# Mutating a nanobody against a Raineyella HTH luxR-type domain-containing protein

Target sequence: MAVAGLSPRENDVYRRLLEGHSNKAIAEELVVSPRTVEGHVQRILAKLGLGSRAEVPAWHRDHVAVRPDAG

Starting nanobody: QVQLVESGGGSVQAGGSLRLSCAASGNTSSIYNMGWFRQAPGKEREGVAALSRESGRTYYADSVKGRFTVSLDNAKNTVYLQMNSLKPEDTALYYCAAVSLTYSGGRRQVIIKMYWGQGTQVTVSA

Co-folded model of the target and the binder:
């Protein structure tokens, strides 16, 4: 799933953060530098109001994976 | 519609302090998160600090941790960035940002709406 409002590149990185990939692993997969990946991670965390990348999977479960109509 | 107005930028010597302010107006009850981004010439815009209204959690870029503090005055709908121990590398145009979240009606999709201020220049001389 994608988060509308993140850029396409930010969504590419976001999905790999869900899988627990390191900046190095993400950089290799996306064929960019680790510094570029770090920049995307910083923008994602700032946009979502998260303190660390470790919080991304829980945020995803709370806001994207959980259906509002389940209540 | 959310409007953001930044203030507090300026010039300071390395080691100095500045406080940025950003007042939000309009549909401010929709705001989930407020924060600060920055962009130096020739570089991409990067996240600096943010504060979630939902959880009270904060984000800080590693380069500013321990030096910058983001805070929110809910009564004034104003987010602040206290910048201490400033370094020349902190020189940039600083943008206030506000983030609202909505859900697509019958769909499992989060929609992020970003609102941006005009930017305020911070210059740190050696």

The site centres on the target's helical stretch from Gln42 to Leu48, with Val3 to Leu6 and the region around Trp59 and His63 alongside. The nanobody meets it with all three binding loops (CDR1 to CDR3) and part of its framework. Numbering is sequential along each chain, with no antibody scheme.

All structures and binding outcomes here are predictions, with no affinity measurements behind them. Mutations are always in the binder, and each mutant is made from and compared with the current lead, initially the starting nanobody.

## Thr58Asp+Val99Ala+Tyr103Asp+Ile112Val

Problem: Judge this mutant: does predicted binding drop?

Solution: Yes, it drops. In CDR3, Ile112 rests against target Val3 and Leu6, Tyr103 meets target Pro68, and Val99 grazes target Lys47. CDR2's Thr58 is peripheral. Smaller side chains and added negative charge may loosen the fit, but the mutant cannot be placed reliably, so the cause stays open.

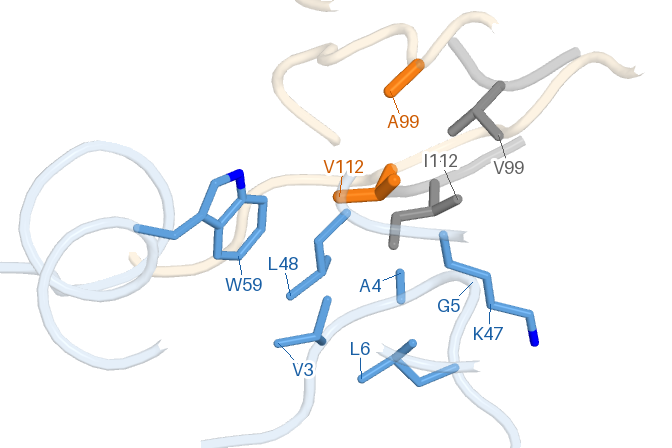
Ile112Val and Val99Ala near target Val3, Leu6 and Lys47, with old side chains gray, new ones orange and target residues blue. These views use one predicted model apiece and draw its polar contacts as dashes; the text counts only contacts that most of the models share.

## Arg108Thr

Problem: Is Arg108Thr predicted to help or harm the complex?

Solution: Neither; it is roughly neutral, and the lead stays. CDR3's Arg108 hydrogen-bonds to the backbone of target Ala65, whereas the shorter threonine only brushes target Val64. Binder Tyr103 also leaves target Pro68. These outlying contacts appear dispensable.

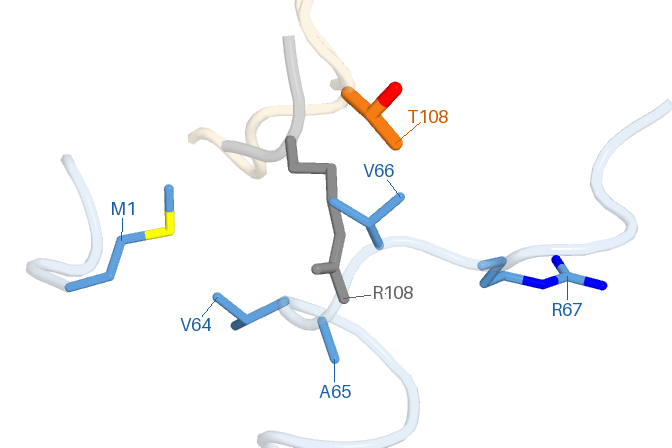
Arg108Thr near target Val64, Ala65 and Val66.

## Tyr103Lys

Problem: Assuming Tyr103Lys were built, would it be expected to outbind the current lead?

Solution: Most likely, yes, and it becomes the lead. The tyrosine lies against target Pro68, while the lysine lies against target His63. Its flexible chain may suit this helix better, and its positive charge may complement nearby target Asp62.

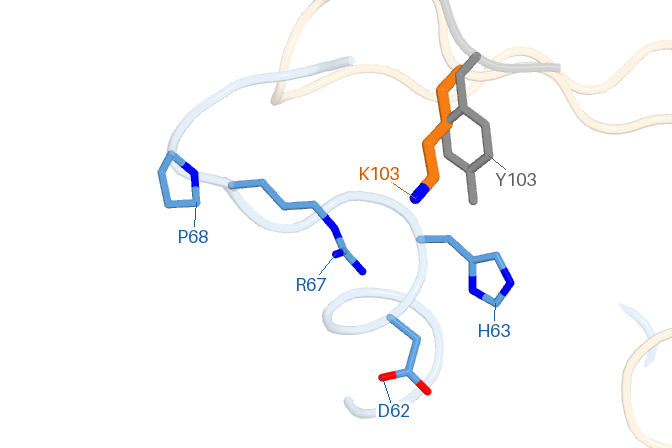
Tyr103Lys with target Asp62, His63 and Pro68.

## Thr102Ser+Val110Pro

Problem: Would dropping this mutant from the panel mean missing a better binder?

Solution: No; predicted binding declines. In CDR3, Thr102 has no lasting target contact, but Val110 touches target His63 and Val64 and forms a backbone hydrogen bond with target Ala4. Proline restricts the backbone and might disturb this arrangement, though no dependable pose emerges to show it.

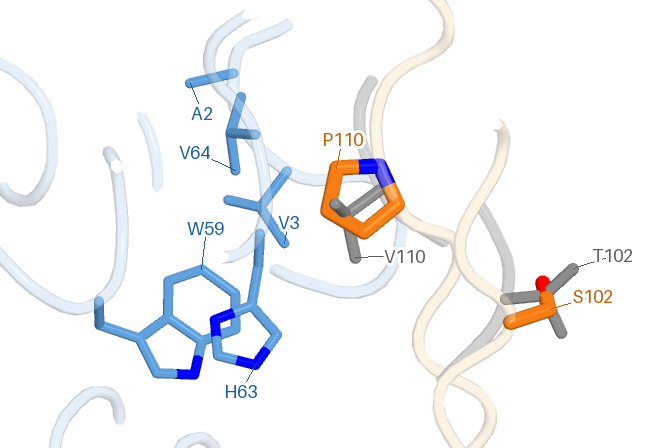
Val110Pro and Thr102Ser with target Val3, Trp59, His63 and Val64.

## Arg57Lys+Val110Pro

Problem: How should this mutant rank against the current lead in predicted binding?

Solution: Below it. CDR2's Arg57 forms a salt bridge with target Glu55, and lysine keeps the charge but offers fewer hydrogen-bond donors. The new contacts are uncertain. Suspicion falls on the proline, shared with the previous mutant, without isolating it.

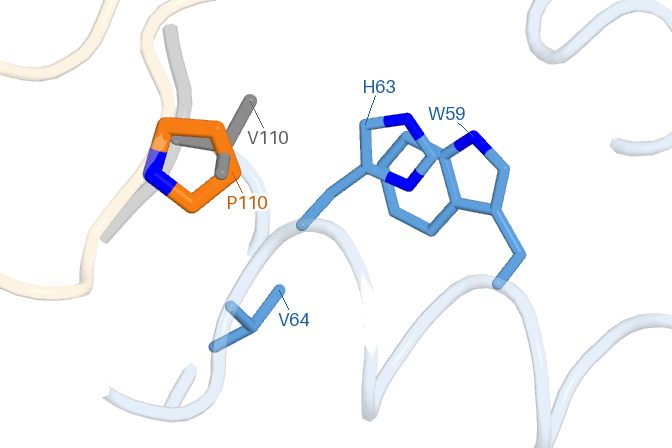
Val110Pro beside target Trp59, His63 and Val64.

## Asn33His+Val110Ala+Ile111Val+Ile112Leu

Problem: Judge this mutant: does modelled binding fall?

Solution: Yes, sharply. CDR1's Asn33 hydrogen-bonds to the backbone of target Ala46 and Lys47, a fit that a histidine ring may not reproduce. The other mutations trim or reshape the CDR3 stretch running along target Val3 to Leu6. With no trustworthy pose, either region could be responsible.

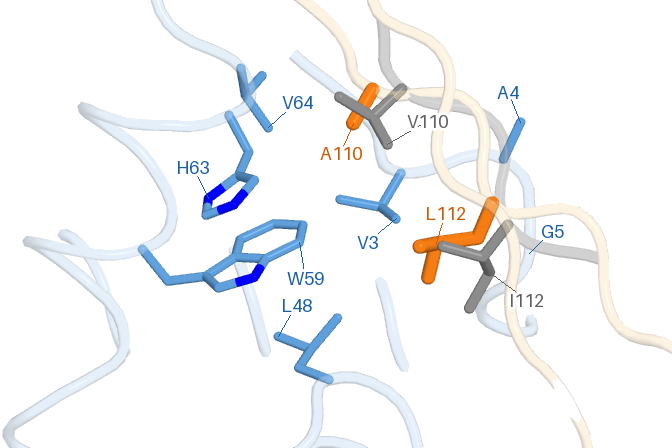
Ile112Leu and Val110Ala with target Val3, Ala4, Leu48 and Val64.

## Asn33Arg+Arg108Pro

Problem: Is this pair helpful or harmful to the modelled complex?

Solution: Very harmful, and the binder's placement becomes uncertain. Arginine is probably too long to replace Asn33 against the backbone of target Ala46 and Lys47. Arg108, now touching target Val66, tolerated threonine earlier, but proline could also distort CDR3.

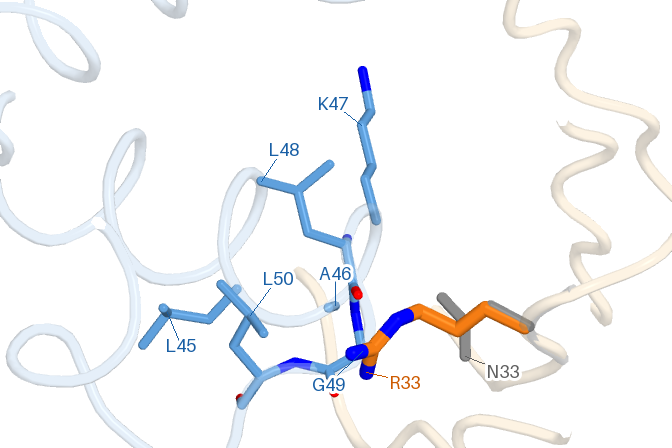
Asn33Arg, laid onto the earlier design's pose, near target Ala46, Lys47 and Leu48.

## Glu54Phe+Val99Ile+Ile111Trp+Met114Val

Problem: If built, would this mutant be expected to beat the current lead?

Solution: Probably not; it falls far short. Phenylalanine cannot make the hydrogen bond from CDR2's Glu54 to target His63. Tryptophan adds bulk where Ile111 meets target Ala4, and positions 99 and 114 change shape beside target Lys47. No convincing pose distinguishes these effects.

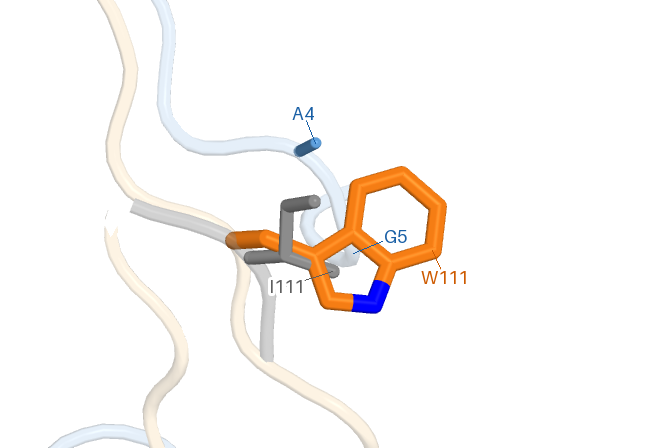
Ile111Trp beside target Ala4 and Gly5.

## Tyr32Thr+Lys103Val+Arg107Tyr+Ile112Val

Problem: Would skipping this mutant mean missing a better binder?

Solution: No; predicted binding declines steeply. CDR1's Tyr32 leans on target Leu48 and hydrogen-bonds to its backbone, a reach threonine probably lacks. The valines shorten side chains facing target His63 and Val3, and tyrosine replaces Arg107 beside target Val66. The resulting interface is unresolved.

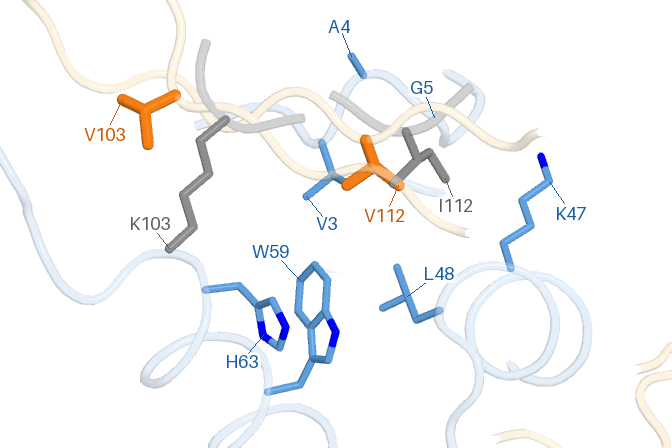
Ile112Val and Lys103Val with target Val3, Leu48 and His63.

## Thr58Ser+Ile111Pro

Problem: Where does this mutant rank against the current lead in computed binding?

Solution: Lower, with no reliable pose. Thr58 only skims target Leu50 and Gly51, so losing its methyl seems minor. Ile111 touches target Ala4 and sits between residues that bond to its backbone, making proline the likelier, though unproven, disruption.

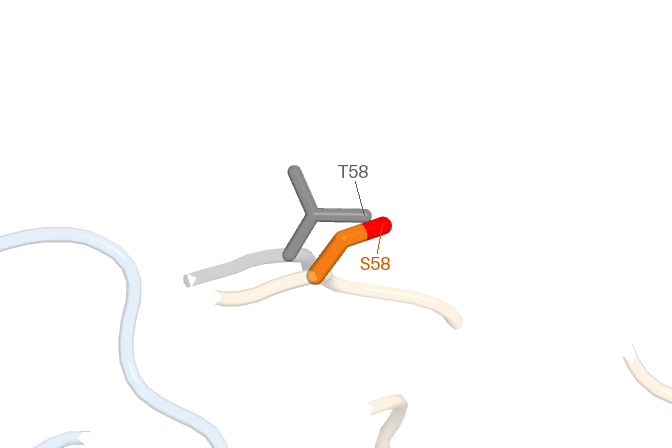
Thr58Ser, with no target residue close enough to be drawn.

## Val110Pro

Problem: Judge Val110Pro alone: does predicted binding drop?

Solution: Yes, it drops. Proline keeps valine's contacts with target His63 and Val64 but loses the backbone hydrogen bond to target Ala4. Elsewhere in CDR3, Leu101 leaves target Trp59, Ile111 leaves target Ala4, and Ile112 leaves target Gly5. In this lead, the ring seems to unsettle the surrounding loop.

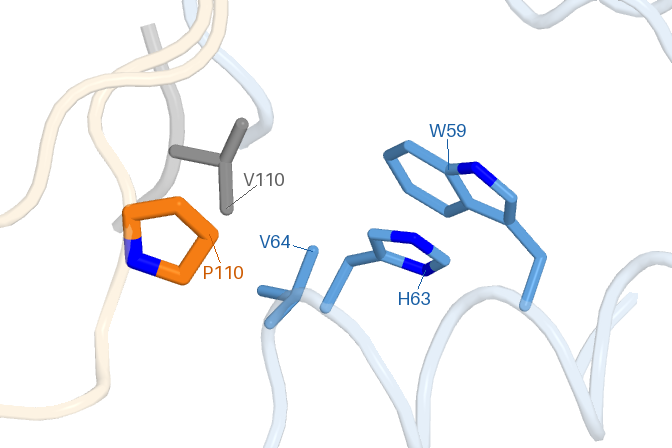
Val110Pro against target Trp59, His63 and Val64.

## Asn33Arg+Ile112Leu

Problem: Should this pair be expected to help or harm binding?

Solution: To harm it greatly. Arginine again replaces the compact amide at target Ala46 and Lys47, while leucine moves the branch point of the side chain touching target Val3, Gly5 and Leu6. Either could spoil a close fit, and the model settles on no clear arrangement.

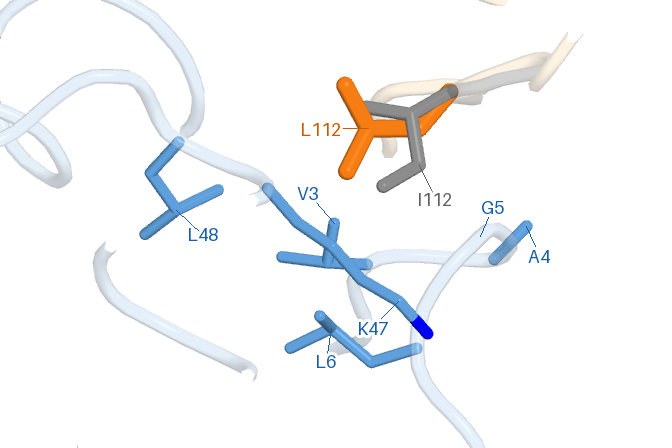
Ile112Leu among target Val3, Gly5, Leu6 and Leu48.

## Tyr32Leu+Asn33Thr

Problem: Assuming this mutant were made, would it be expected to outbind the current lead?

Solution: Probably not; it trails by a wide margin. Leucine lacks the hydroxyl that reaches the backbone of target Leu48, and threonine may be too short to reach that of Ala46 and Lys47. Although the pose is uncertain, changing this CDR1 pair is enough for a large predicted loss.

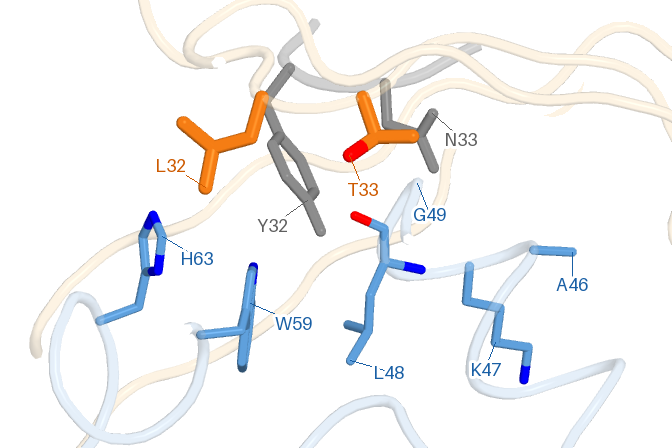
Asn33Thr and Tyr32Leu with target Ala46, Lys47, Leu48 and Trp59.

## Tyr59Lys+Ile112Arg

Problem: Would leaving out this mutant mean missing a better binder?

Solution: No; it is predicted to bind far worse. CDR2's Tyr59 covers target Gln42, Leu45 and Ala46, and Ile112 covers target Val3 and Leu6. Putting charges on these largely nonpolar surfaces is probably costly, though no credible pose confirms it.

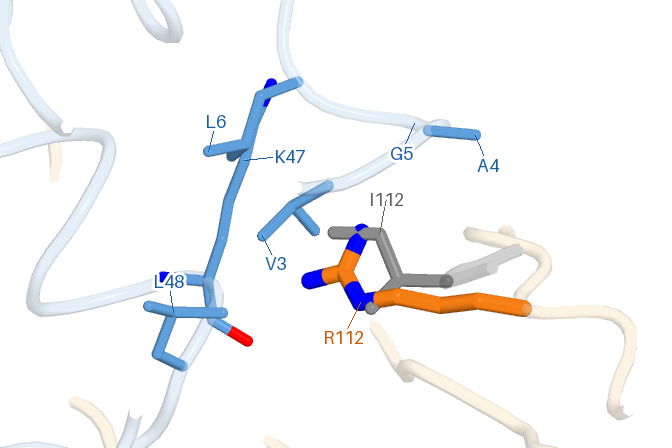
Ile112Arg, laid onto the earlier design's pose, near target Val3, Leu6 and Lys47.

## Ser52Arg+Val99Thr+Val110Pro+Ile111Ser

Problem: How should this mutant rank against the current lead in predicted binding?

Solution: Above it, so it becomes the lead. In CDR2, Ser52 hardly reaches target Gly49, whereas arginine lies against it and hydrogen-bonds to its backbone. Thr99, similar in shape to valine, turns a glancing contact with target Lys47 into a hydrogen bond to its backbone.

Pro110 this time keeps the backbone bond to target Ala4, along with the His63 and Val64 contacts. Ser111 only brushes target Ala4, Glu54 loses its bond to target His63, and Leu101 leaves target Trp59. The new polar contacts may outweigh these losses, or serine may help the loop accommodate proline; no single mutation can take the credit.

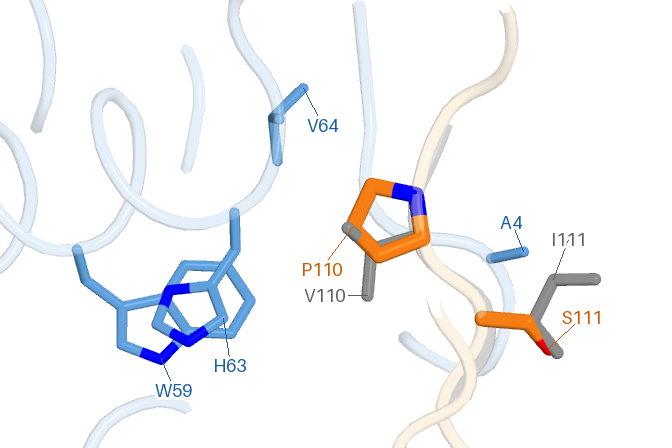
Val110Pro and Ile111Ser with target Ala4, Trp59, His63 and Val64.

## Arg57Lys+Thr102Ser

Problem: Judge this mutant: does computed binding drop?

Solution: No, it climbs, and this becomes the lead. Lys57 gives up the salt bridge to target Glu55 and merely grazes target Gly49, while Ser102, like threonine, makes no stable contact. These contacts do not explain the gain.

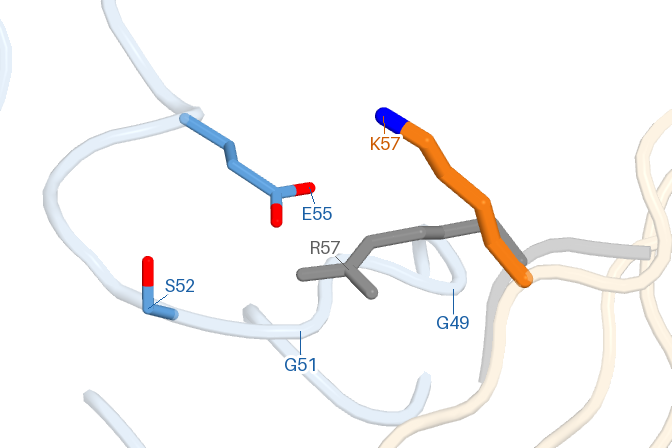
Arg57Lys near target Gly49, Gly51 and Glu55.

## Tyr32Leu+Arg52Lys+Tyr59Trp+Arg107Met

Problem: Is this combination helpful or harmful in the prediction?

Solution: Strongly harmful, with no secure placement. Leucine cannot make Tyr32's hydrogen bonds to target Leu48 and Trp59. Tryptophan may crowd the patch of target Gln42, Leu45, Ala46 and Leu50 that binder Tyr59 covers. Arg52 at target Gly49 and the peripheral Arg107 change too, so the blame cannot be assigned.

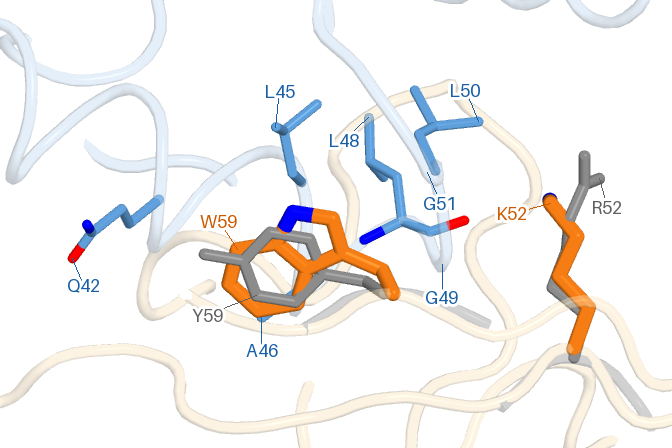
Tyr59Trp and Arg52Lys, laid onto the earlier design's pose, near target Gln42, Leu45, Ala46 and Gly49.

## Tyr32Leu+Asn33Gln+Arg52Phe+Ile112Thr

Problem: If built, would this mutant be expected to surpass the current lead?

Solution: Probably not; it lands far behind. Position 32 loses its hydroxyl, glutamine may overshoot the target backbone that Asn33 reaches, and phenylalanine replaces Arg52 at target Gly49. Threonine adds polarity where Ile112 meets target Val3, Leu6 and Leu48. The pose is too doubtful to separate these explanations.

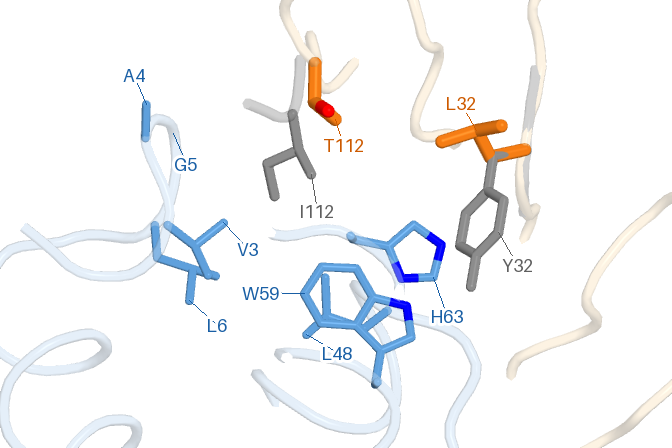
Ile112Thr and Tyr32Leu, laid onto the earlier design's pose, near target Val3, Leu6, Leu48 and Trp59.

## Tyr32Phe+Arg107Gly+Ile112Leu+Met114Ile

Problem: Would dropping this mutant mean missing a better binder?

Solution: No; predicted binding falls heavily. Phe32 still touches target Leu48 and Trp59 but cannot hydrogen-bond to them. Leu112 loses target Leu6, and its backbone bond shifts from target Ala4 to Gly5. Pro110 also parts from target Val3, Ala4 and Trp59. Ile114 keeps methionine's contact with target Lys47, and Gly107 gives up only faint contacts. The missing hydroxyl and shifted CDR3 are plausible causes.

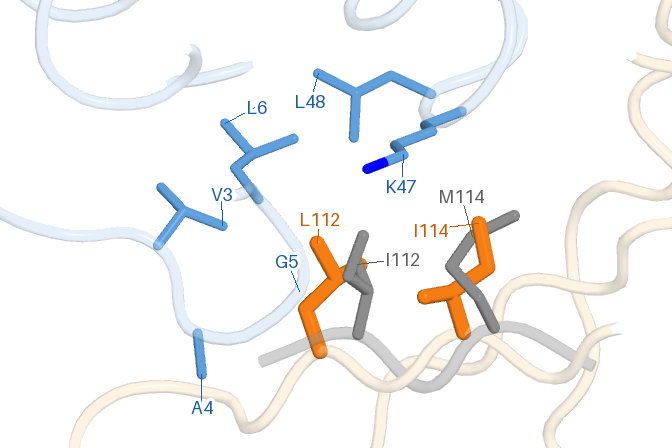
Ile112Leu and Met114Ile with target Ala4, Gly5, Leu6 and Lys47.

## The resulting design

The best design carries Ser52Arg+Arg57Lys+Val99Thr+Thr102Ser+Tyr103Lys+Val110Pro+Ile111Ser. It is predicted to bind far better than the starting nanobody, with moderate confidence in the modelled interface.

Final sequence: QVQLVESGGGSVQAGGSLRLSCAASGNTSSIYNMGWFRQAPGKEREGVAALRRESGKTYYADSVKGRFTVSLDNAKNTVYLQMNSLKPEDTALYYCAATSLSKSGGRRQPSIKMYWGQGTQVTVSA

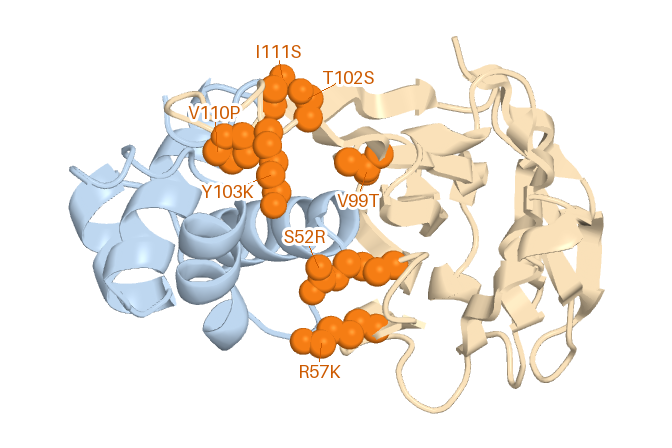
The whole final complex, with the target pale blue, the binder pale orange and side chains that differ from the start as orange spheres.

## What this target wants

The predictions favor polar side chains that reach the target's backbone from Ala46 to Leu48: binder Tyr32, Asn33 and Thr99. Every mutant altering position 32 or 33 fares far worse, although each carries more than one mutation.

They also favor nonpolar cover around these bonds. Binder Ile112 fits among target Val3, Leu6 and Leu48, binder Tyr59 lies over target Leu45 and Ala46, and binder Met114 meets target Lys47. In the framework, Phe37 covers the same helix and Glu44 pairs with target Arg43, though neither is tested.

At the edge, Lys103 is the only mutation to improve predicted binding by itself. In the final model it touches target His63 and hydrogen-bonds to the backbone of target Asp62. Arg52 offers a long side chain to target Gly49, while the contacts of binder Arg57 and Arg108 appear expendable.

The predictions argue against removing Tyr32's hydroxyl, resizing Asn33, reshaping Ile112 or putting charge at positions 59 and 112. They favor CDR3 backbone pairing with target Ala4 through positions 110 and 112, and support Pro110 only in a combination that preserves it.